The target was an NYN domain-containing protein from Desulfovibrionales.

Target sequence: MTRKVIIFTDGMFMRRRVLERNHFLYKPREIREYCQKHLRPNDYLVRIYYYDCKPLQARGTSPLNGKEIDFSRLESARLRHQLFEGLRHAPNFCLRLGSMEWNGRDWNVVGSKVSPLLKKEITVDDLSDSDIRPGSETTQISVKMALDMITLAARKAGDMFVLITDRTDLVPAMEMVRQEGVQVCLDNMHAPVSIELSEQADFISTNLGNKES

Starting minibinder sequence: GDEVEEVLRATGVTDPDEIRREAKKIREAADTPERAGALKELIRLFKKAEKSGDIDDADKLLWVVSKISDDPSYDVLRRFGVRMLLKLLPAQL

Predicted structure:
């Protein structure tokens, strides 16, 4: 009796968690190796679903210094396109891409600088390009994940769903998956887990190493 | 002072013992002319980007980090470079 495993990888979450441990995650092999650590010896890996956004394809003028920024030409954009191309051809991967929508003019200040600005502890002159980002909206990653989860559970495609994410808006989908008799493992990669999210996970475990280096 | 320690502080490491320990690892990893040159280039690019606040300067640092990421002998230097990038480009990565 072989346990069928499907892994759902929130790529934006995973890249962020790995970067916070000073590692790069731009190669399909690294994602596969991480995901495979969730498998028991007799498990059958059905698929790894990888969810991410296409890099922003836009130009904008920095409101701080008046310089034009072509987001499509950034090395970070190139690296993400390279990752996605590799994933399209990688065995057992399914790539799901959302998009970023931007009106070309709206900018956000990063959250860590908002309170200091409002408290007048810093001024606008203290900001740099790293403190602002396009006021773009990512579209529908949680929706894509939820739809895949629900569809695959209803089709009895797997016995265990491993979710690598901290998205709390997946809670309704997790509940429906479990009602179909599928077990849910949440890999929070050491991120805080809300009570609502933890209540819908049969297991919570991570393969991300501790911050020791 | 020590440029590696200065950069570690600039990237947000506050514990003096951790700074000394990490700086030692980084200096020891730069044990060939090629890796020592890469370390110097990483530091130079970080300082330039930090001073300018310009995404183009930070992007050049990302390019260097991506180039050394294919070679396991650069793993310590790559991790140092990623720490620099997190300070400079958190939303872009």
């Amino acid at each position: 009796m072989t346990r069928k495993v499907i892994i759902f990888t929130d790529g934006m979450f995973m890249r962020r968690r790995v970067l916070e441990r000073n590692h790069f995650l731009y190669k399909p092999r690294e994602i596969r190796e991480y995901c495979q650590k969730h498998l028991r010896p007799n498990d059958y890996l059905v698929r790894i679903y990888y969810y991410d956004c296409k890099p922003l394809q836009a130009r904008g003028t920095s409101p701080l210094n008046g310089k034009e920024i072509d987001f499509s030409r950034l090395e970070s954009a190139r690296l993400r396109h390279q990752l996605f191309e590799g994933l399209r051809h990688a065995p057992n991967f399914c790539l799901r891409l959302g998009s970023m929508e931007w009106n070309g003019r709206d900018w956000n200040v990063v959250g860590s600088k908002v309170s200091p600005l409002l408290k007048k502890e810093i001024t606008v002159d203290d900001l740099s390009d790293s403190d602002i980002r396009p006021g773009s909206e990512t579209t529908q990653i949680s929706v894509k994940m939820a739809l895949d989860m629900i569809t695959l559970a209803a089709r009895k495609a797997g016995d265990m769903f491993v979710l690598i994410t901290d998205r709390t808006d997946l809670v309704p989908a997790m509940e429906m998956v479990r009602q179909e008799g599928v077990q849910v493992c949440l890999d929070n990669m050491h991120a805080p887990v809300s009570i609502e999210l933890s209540e819908q996970a049969d297991f919570i475990s991570t393969n991300l190493g501790n911050k020791e280096s | 002072g020590d440029e590696v320690e200065e950069v570690l502080r600039a990237t947000g490491v506050t514990d003096p013992d951790e700074i000394r320990r990490e700086a030692k690892k980084i200096r020891e990893a730069a044990d060939t002319p090629e890796r020592a040159g890469a370390l110097k280039e990483l530091i130079r690019l970080f300082k330039k980007a930090e001073k300018s606040g310009d995404i183009d300067d930070a992007d050049k640092l990302l390019w260097v980090v991506s180039k050394i990421s294919d070679d396991p002998s650069y793993d310590v230097l790559r991790r140092f470079g990623v720490r620099m990038l997190l300070k400079l480009l958190p939303a872009q990565l």

Every structure and outcome below was a computed prediction, and none was measured in a laboratory.

## Mutant 1: p.Asp59Leu and p.Leu88Ile

For p.Asp59Leu with p.Leu88Ile, predicted binding deteriorated sharply relative to the start, which remained the working design. Asp59, in binder helix 4, had rested against target Leu74 and Glu75 and hydrogen-bonded to the Glu75 backbone, whereas Leu88, in helix 5, had only grazed target Ser130. A leucine side chain cannot make that hydrogen bond, so position 59 was the likelier cause. However, the changes came together, and the mutant could not be reliably placed on the target.

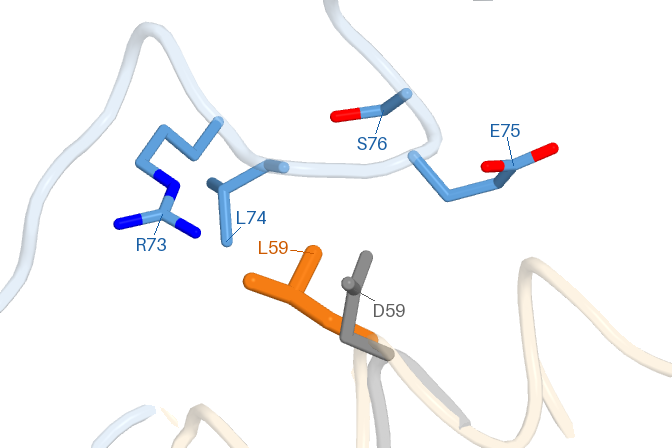
The p.Asp59Leu change laid onto the earlier pose, with the old side chain gray, the new one orange, and target Arg73, Leu74, Glu75 and Ser76 blue. Here and below, any dashes link polar atoms that lie close in one sampled model; the discussion ignores those that don't recur across predictions.

## Mutant 2: p.Asp70Trp

After p.Asp70Trp, the binder was expected to roughly match the working design in affinity. This loop position traded a salt bridge with target Lys27 for packing against the same lysine, and binder Ile55 lost its backbone hydrogen bond to target Asp129. The new packing may have offset those losses. Aspartate was retained.

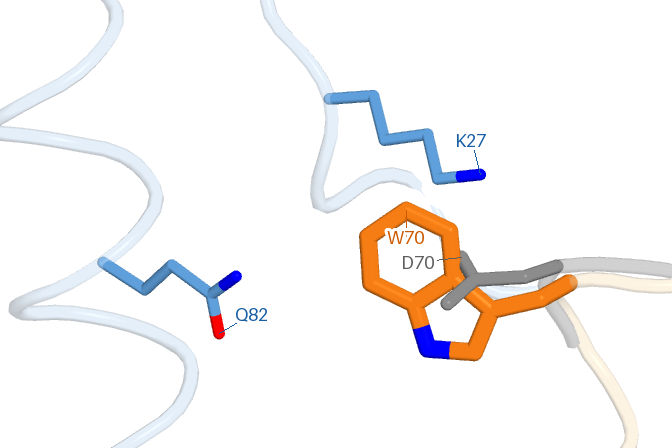
The p.Asp70Trp change beside target Lys27 and Gln82.

## Mutant 3: p.Leu86Arg

The prediction for p.Leu86Arg was a large gain in affinity. Leu86, in helix 5, had packed against target Leu19. Arginine kept that contact, reached target Glu20 and hydrogen-bonded to target Asn22. Its long nonpolar stem and charged tip probably suited a patch where hydrophobic and polar residues lay side by side. Elsewhere, binder Pro90 settled against target Ser130, and binder Arg78 lost its hydrogen bond to the Asn22 backbone. This mutant became the working design.

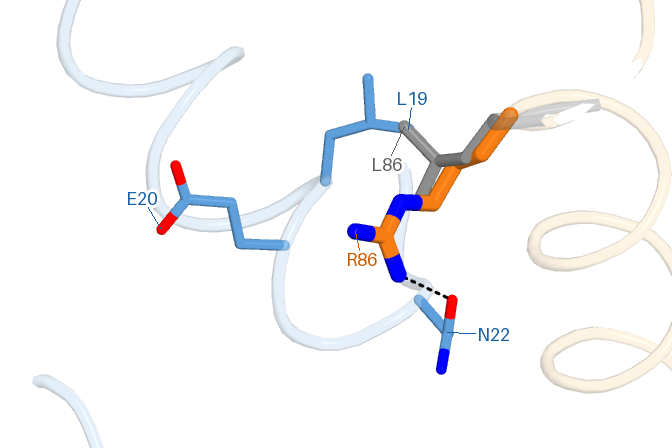
The p.Leu86Arg change with target Leu19, Glu20 and Asn22.

## Mutant 4: p.Trp63Lys and p.Ala91Trp

With p.Trp63Lys and p.Ala91Trp in place, predicted binding rose, and both were carried forward. Position 63, in helix 4, still lay against target Glu75, and loop position 91 against target Arg133, while binder Pro90 eased away from target Ser130. Lysine may have complemented the glutamate's charge, and tryptophan may have offered the arginine a broad aromatic face, but neither change could be credited alone.

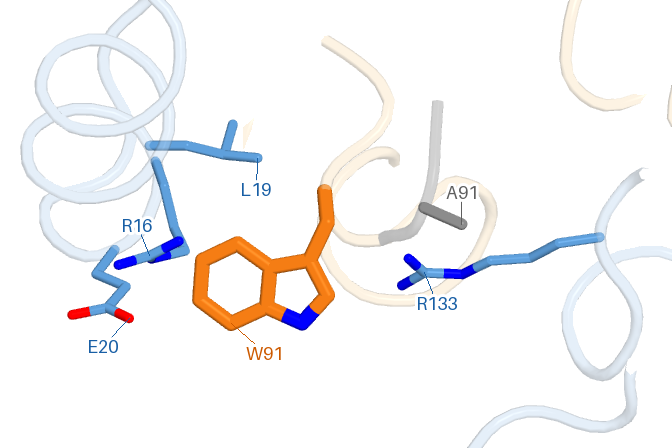
The p.Ala91Trp change, with the old binder laid onto the new pose, near target Arg16, Leu19, Glu20 and Arg133.

## Mutant 5: p.Arg83Lys

The p.Arg83Lys mutant, set against the working design, was modelled as an equivalent binder and was not kept. Arg83, in helix 5, had only brushed target Asn22, and lysine made similarly faint contact with target Asn22 and Ser213. Exchanging positive side chains at the rim of the interface apparently mattered little.

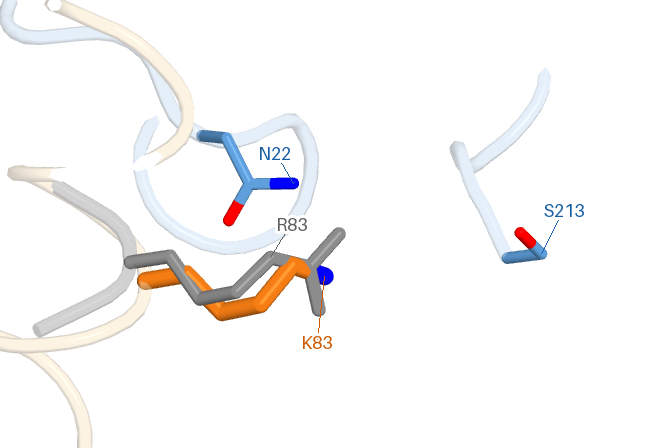
The p.Arg83Lys change near target Asn22 and Ser213.

## Mutant 6: p.Arg79Gln and p.Leu88Gln

Bearing p.Arg79Gln and p.Leu88Gln, the binder was predicted to bind with about unchanged strength. Both lay in helix 5. Gln79 packed against target Asn22 and His23, where arginine had only skimmed Asn22, and position 88 stayed at the fringe of target Ser130. The closer polar contact brought no evident benefit, and neither change was adopted.

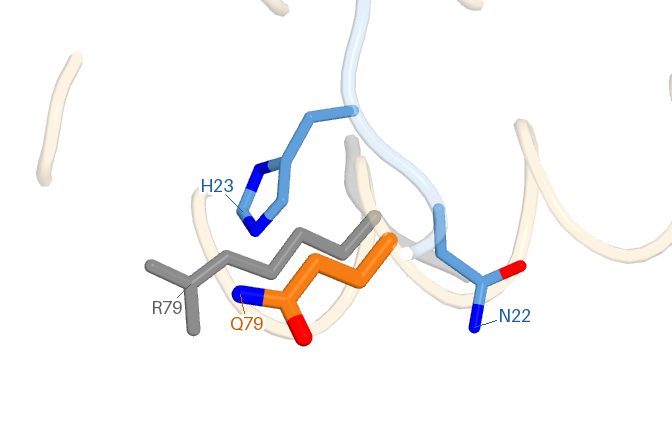
The p.Arg79Gln change beside target Asn22 and His23.

## Mutant 7: p.Leu93Val

For p.Leu93Val, computed binding persisted at about the level of the working design. The binder's last residue still touched target Leu19 and Phe24, and its backbone kept a hydrogen bond to target Tyr26 but lost one to target Arg15. Binder Trp91 also gained contact with target Ile132. A smaller hydrophobic side chain seemed sufficient, but leucine stayed.

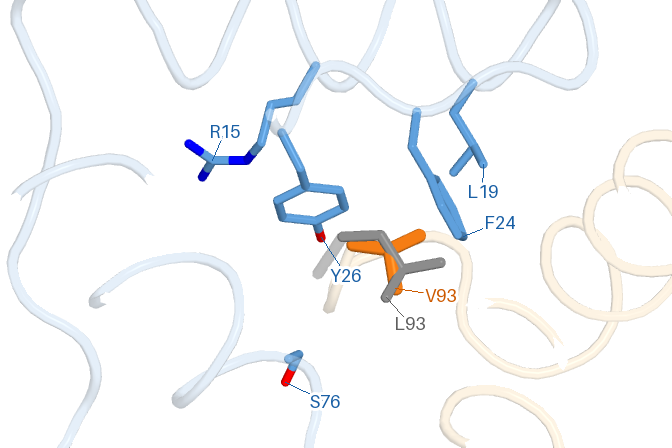
The p.Leu93Val change among target Arg15, Leu19, Phe24, Tyr26 and Ser76.

## Mutant 8: p.Lys63Arg

After p.Lys63Arg, predicted affinity was on a par with the working design, so lysine remained. Arginine preserved the packing against target Glu75, adding a salt bridge to it and a hydrogen bond to the backbone of target Arg73. Binder Glu18 and Arg83 also picked up contacts with target Ser213. These additions did not explain the flat result, though exposed polar bonds often barely repay the cost of displacing water.

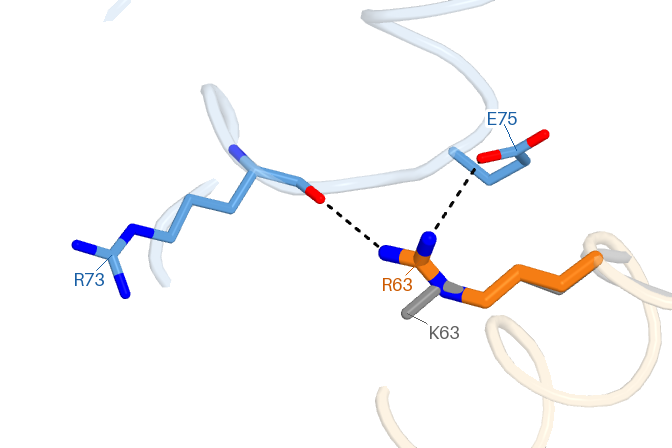
The p.Lys63Arg change with target Arg73 and Glu75.

## Mutant 9: p.Ser66Ile and p.Pro90Thr

The forecast for p.Ser66Ile with p.Pro90Thr was no real difference in affinity. Ser66, in helix 4, had hydrogen-bonded to target Glu75 and Arg78 and touched Leu79. Isoleucine gave up those bonds and lay against target Phe24, Tyr26 and Leu79. Loop position 90 shifted its glancing contact from target Ser130 to Leu19. Binder Val65 and Val82 lost their packing with target Phe24, as did binder Ile55 with target Asp129. Gains and losses may have cancelled, and both changes were dropped.

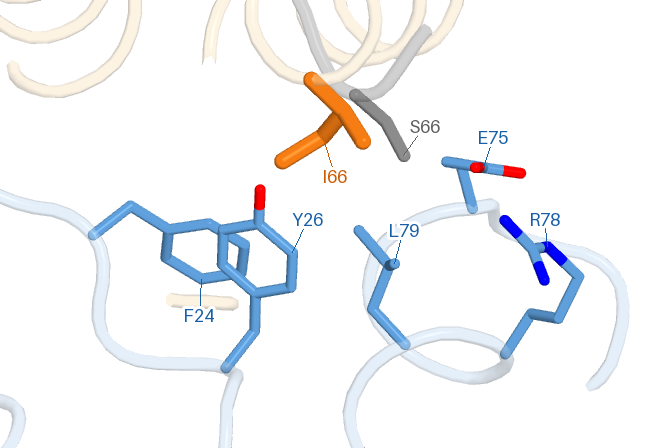
The p.Ser66Ile change among target Phe24, Tyr26, Glu75, Arg78 and Leu79.

## Mutant 10: p.Ile55Leu

With p.Ile55Leu in place, modelled binding stayed level. Like isoleucine, leucine at this helix 4 position met target Ile69 and Asp129 and kept the backbone hydrogen bond to Asp129. It also reached target Leu74. The two similar side chains appeared to fill the site about equally well, and the working design kept isoleucine.

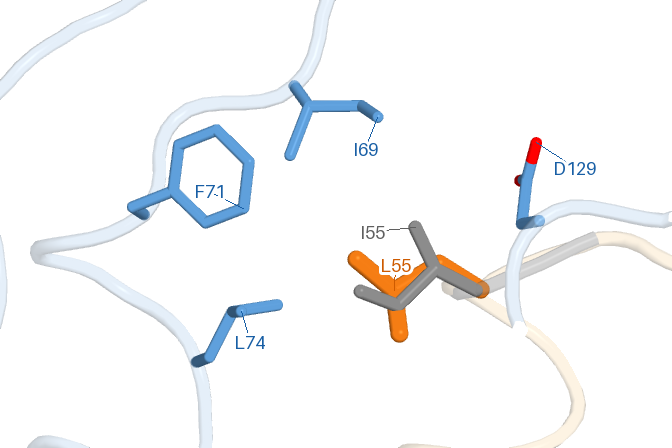
The p.Ile55Leu change with target Ile69, Phe71, Leu74 and Asp129.

## Mutant 11: p.Val65Leu

The p.Val65Leu mutant was predicted to bind about as well as the working design and was set aside. Val65, in helix 4, had leaned on target Phe24, whereas leucine found no consistent partner on the target. Binder Glu18 meanwhile gained contact with target Ser213. The valine's contact therefore seemed dispensable, perhaps because other binder residues also covered Phe24.

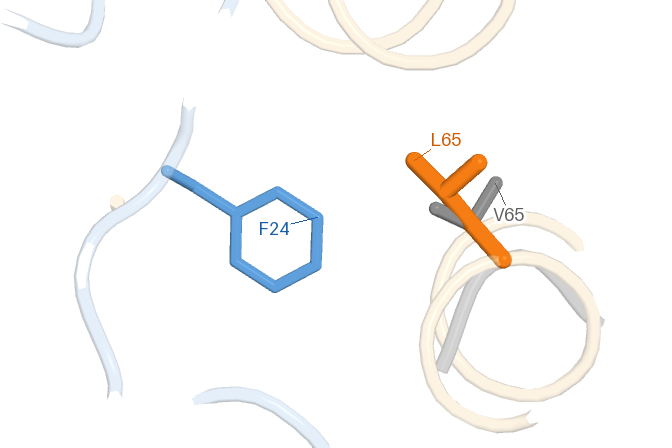
The p.Val65Leu change near target Phe24.

## Mutant 12: p.Trp91Ser

Bearing p.Trp91Ser, the binder had essentially the same computed binding strength, and tryptophan was retained. Serine still touched target Arg133. Nearby, binder Pro90 met target Ser130, while binder Gln92 packed against target Phe71 and made a backbone hydrogen bond to target Ser76. Either the loop compensated for the missing ring, or the gain in mutant 4 owed more to position 63.

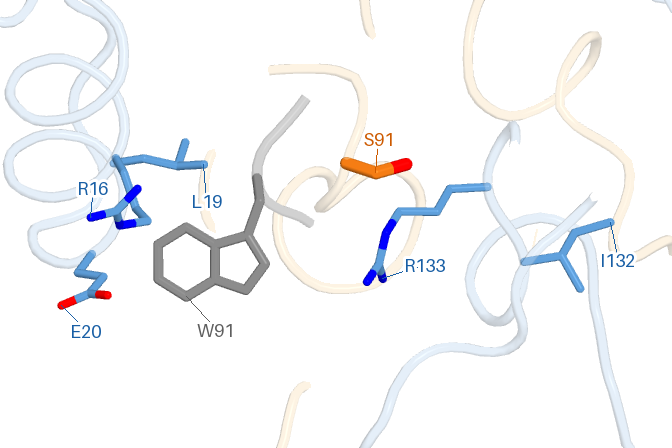
The p.Trp91Ser change near target Arg16, Leu19, Glu20, Ile132 and Arg133.

## Mutant 13: p.Arg83Tyr

For p.Arg83Tyr, predicted binding held steady relative to the working design. Tyrosine turned the arginine's light touch on target Asn22 into fuller packing, but a ring against this small polar residue probably added little. As with lysine, position 83 appeared tolerant, and the change was not taken up.

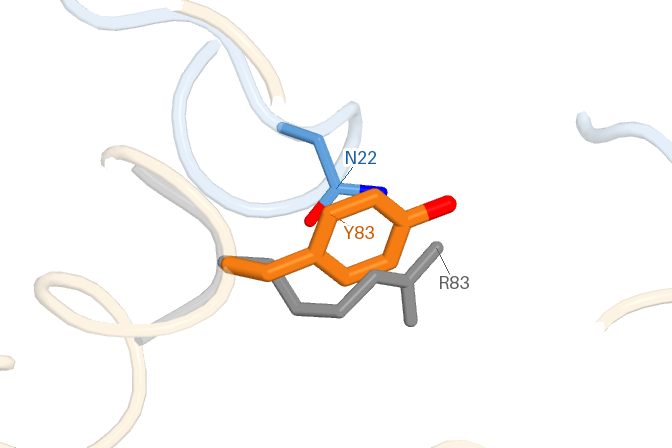
The p.Arg83Tyr change beside target Asn22.

## Mutant 14: p.Leu93Tyr

After p.Leu93Tyr, the binder was expected to show much the same affinity, so leucine again stayed. Tyrosine preserved the backbone hydrogen bonds to target Arg15 and Tyr26 and the packing with target Leu19 and Phe24. It also reached target Ser76, while binder Val65 lost touch with Phe24. Together with the valine result, this suggested that size mattered little at the binder's terminus.

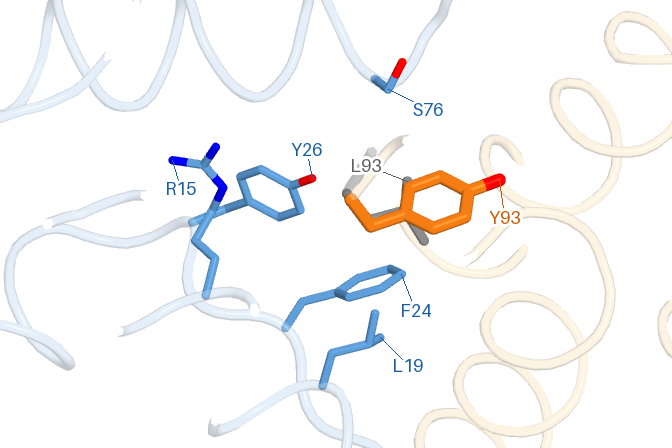
The p.Leu93Tyr change among target Arg15, Leu19, Phe24, Tyr26 and Ser76.

## Mutant 15: p.Gly53Lys

The prediction for p.Gly53Lys was no appreciable shift in affinity. The backbone of this loop residue hydrogen-bonded to that of target Asp129 both before and after. Lysine added contact with target Ser128 and a hydrogen bond to the backbone of target Asp125, but restraining so flexible a side chain may have cost as much as it returned. Glycine was kept.

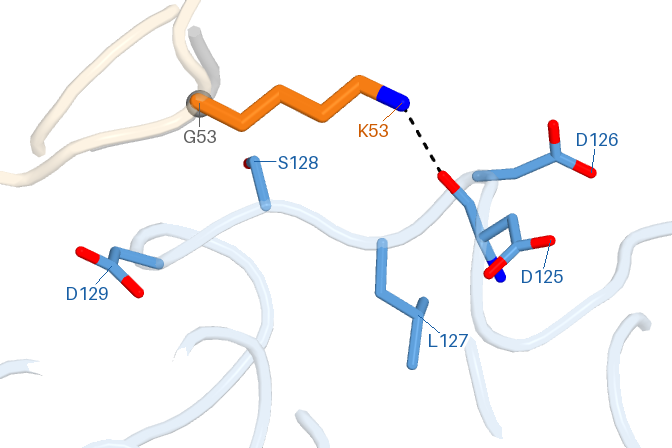
The p.Gly53Lys change alongside target residues Asp125 through Asp129.

## Mutant 16: p.Val82Tyr and p.Arg83Ser

With p.Val82Tyr and p.Arg83Ser in place, computed binding remained level, and neither was carried forward. In helix 5, Tyr82 kept the valine's contacts with target Asn22 and Phe24 and added His23, while Ser83, like arginine, scarcely reached Asn22. Binder Val65 lost its contact with Phe24. There seemed to be room for a ring here, but the pair offered no net advantage.

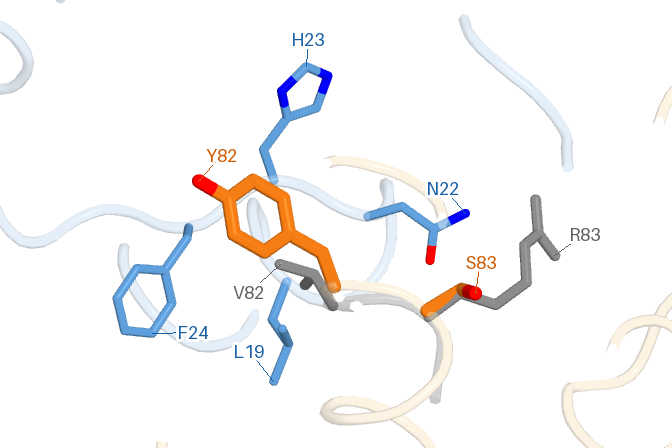
The p.Val82Tyr and p.Arg83Ser changes with target Leu19, Asn22, His23 and Phe24.

## Mutant 17: p.Leu85Val

The p.Leu85Val mutant, set against the working design, was predicted to be a stronger binder and replaced it. Leu85, in helix 5, had packed against target Phe24, whereas valine made no persistent target contact. However, binder Arg83 now rested against target Asn22, and binder Arg86 gained a hydrogen bond to the backbone of target Leu19. The benefit was plausibly indirect, with the shorter side chain letting the helix settle more favorably.

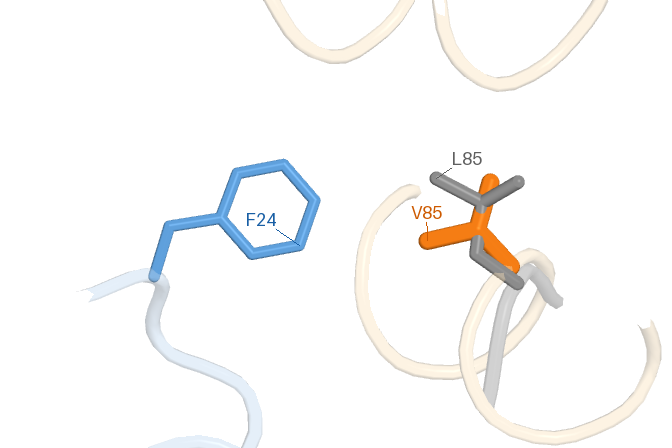
The p.Leu85Val change near target Phe24.

## The final design and what the predictions favored

The best design combined p.Trp63Lys, p.Leu85Val, p.Leu86Arg and p.Ala91Trp, and its predicted binding was far better than that of the start.

Final sequence: GDEVEEVLRATGVTDPDEIRREAKKIREAADTPERAGALKELIRLFKKAEKSGDIDDADKLLKVVSKISDDPSYDVLRRFGVRMVRKLLPWQL

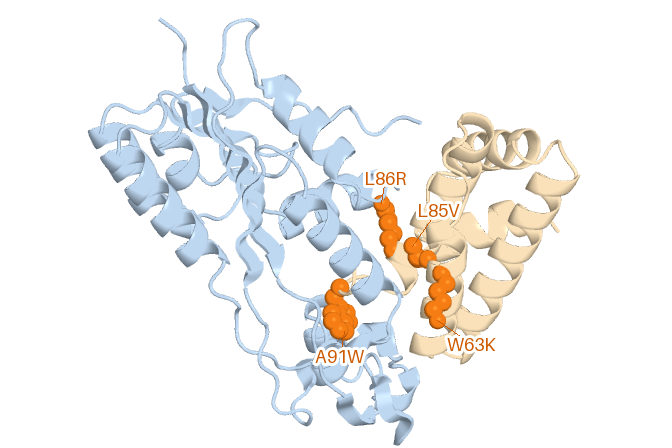
The whole final complex, with the target pale blue, the binder pale orange and the side chains that differ from the start as orange spheres.

The predictions favored a binder that surrounded hydrophobic packing with well-placed polar groups. On helix 4, nonpolar Ile55 covered target Ile69 and Leu74, and Leu62, which was never varied, covered target Phe24 and Leu79. Binder Asp59, Lys63 and Ser66 gathered around target Glu75, with arginine serving as well as lysine at 63. In the flanking loops, binder Asp54 and Asp70 formed salt bridges with target Lys67 and Lys27, although the latter bridge was replaceable.

On helix 5, the clearest preference was for arginine over leucine at 86, where it could both pack and hydrogen-bond along target Leu19, Glu20 and Asn22. The smaller valine was preferred at 85, while valine or tyrosine at 82 covered target Phe24. In the binder's tail, Trp91 finally lay against target Phe71, Arg133 and Pro134, though serine had done about as well, and position 93 accepted valine, leucine or tyrosine.

The main thing the predictions argued against was the pair p.Asp59Leu and p.Leu88Ile, most likely because it removed the aspartate's hydrogen bond to the target backbone. They also gave little reason to pursue extra contacts for their own sake, since those added at binder positions 53, 83 and 93 left predicted affinity about where it was.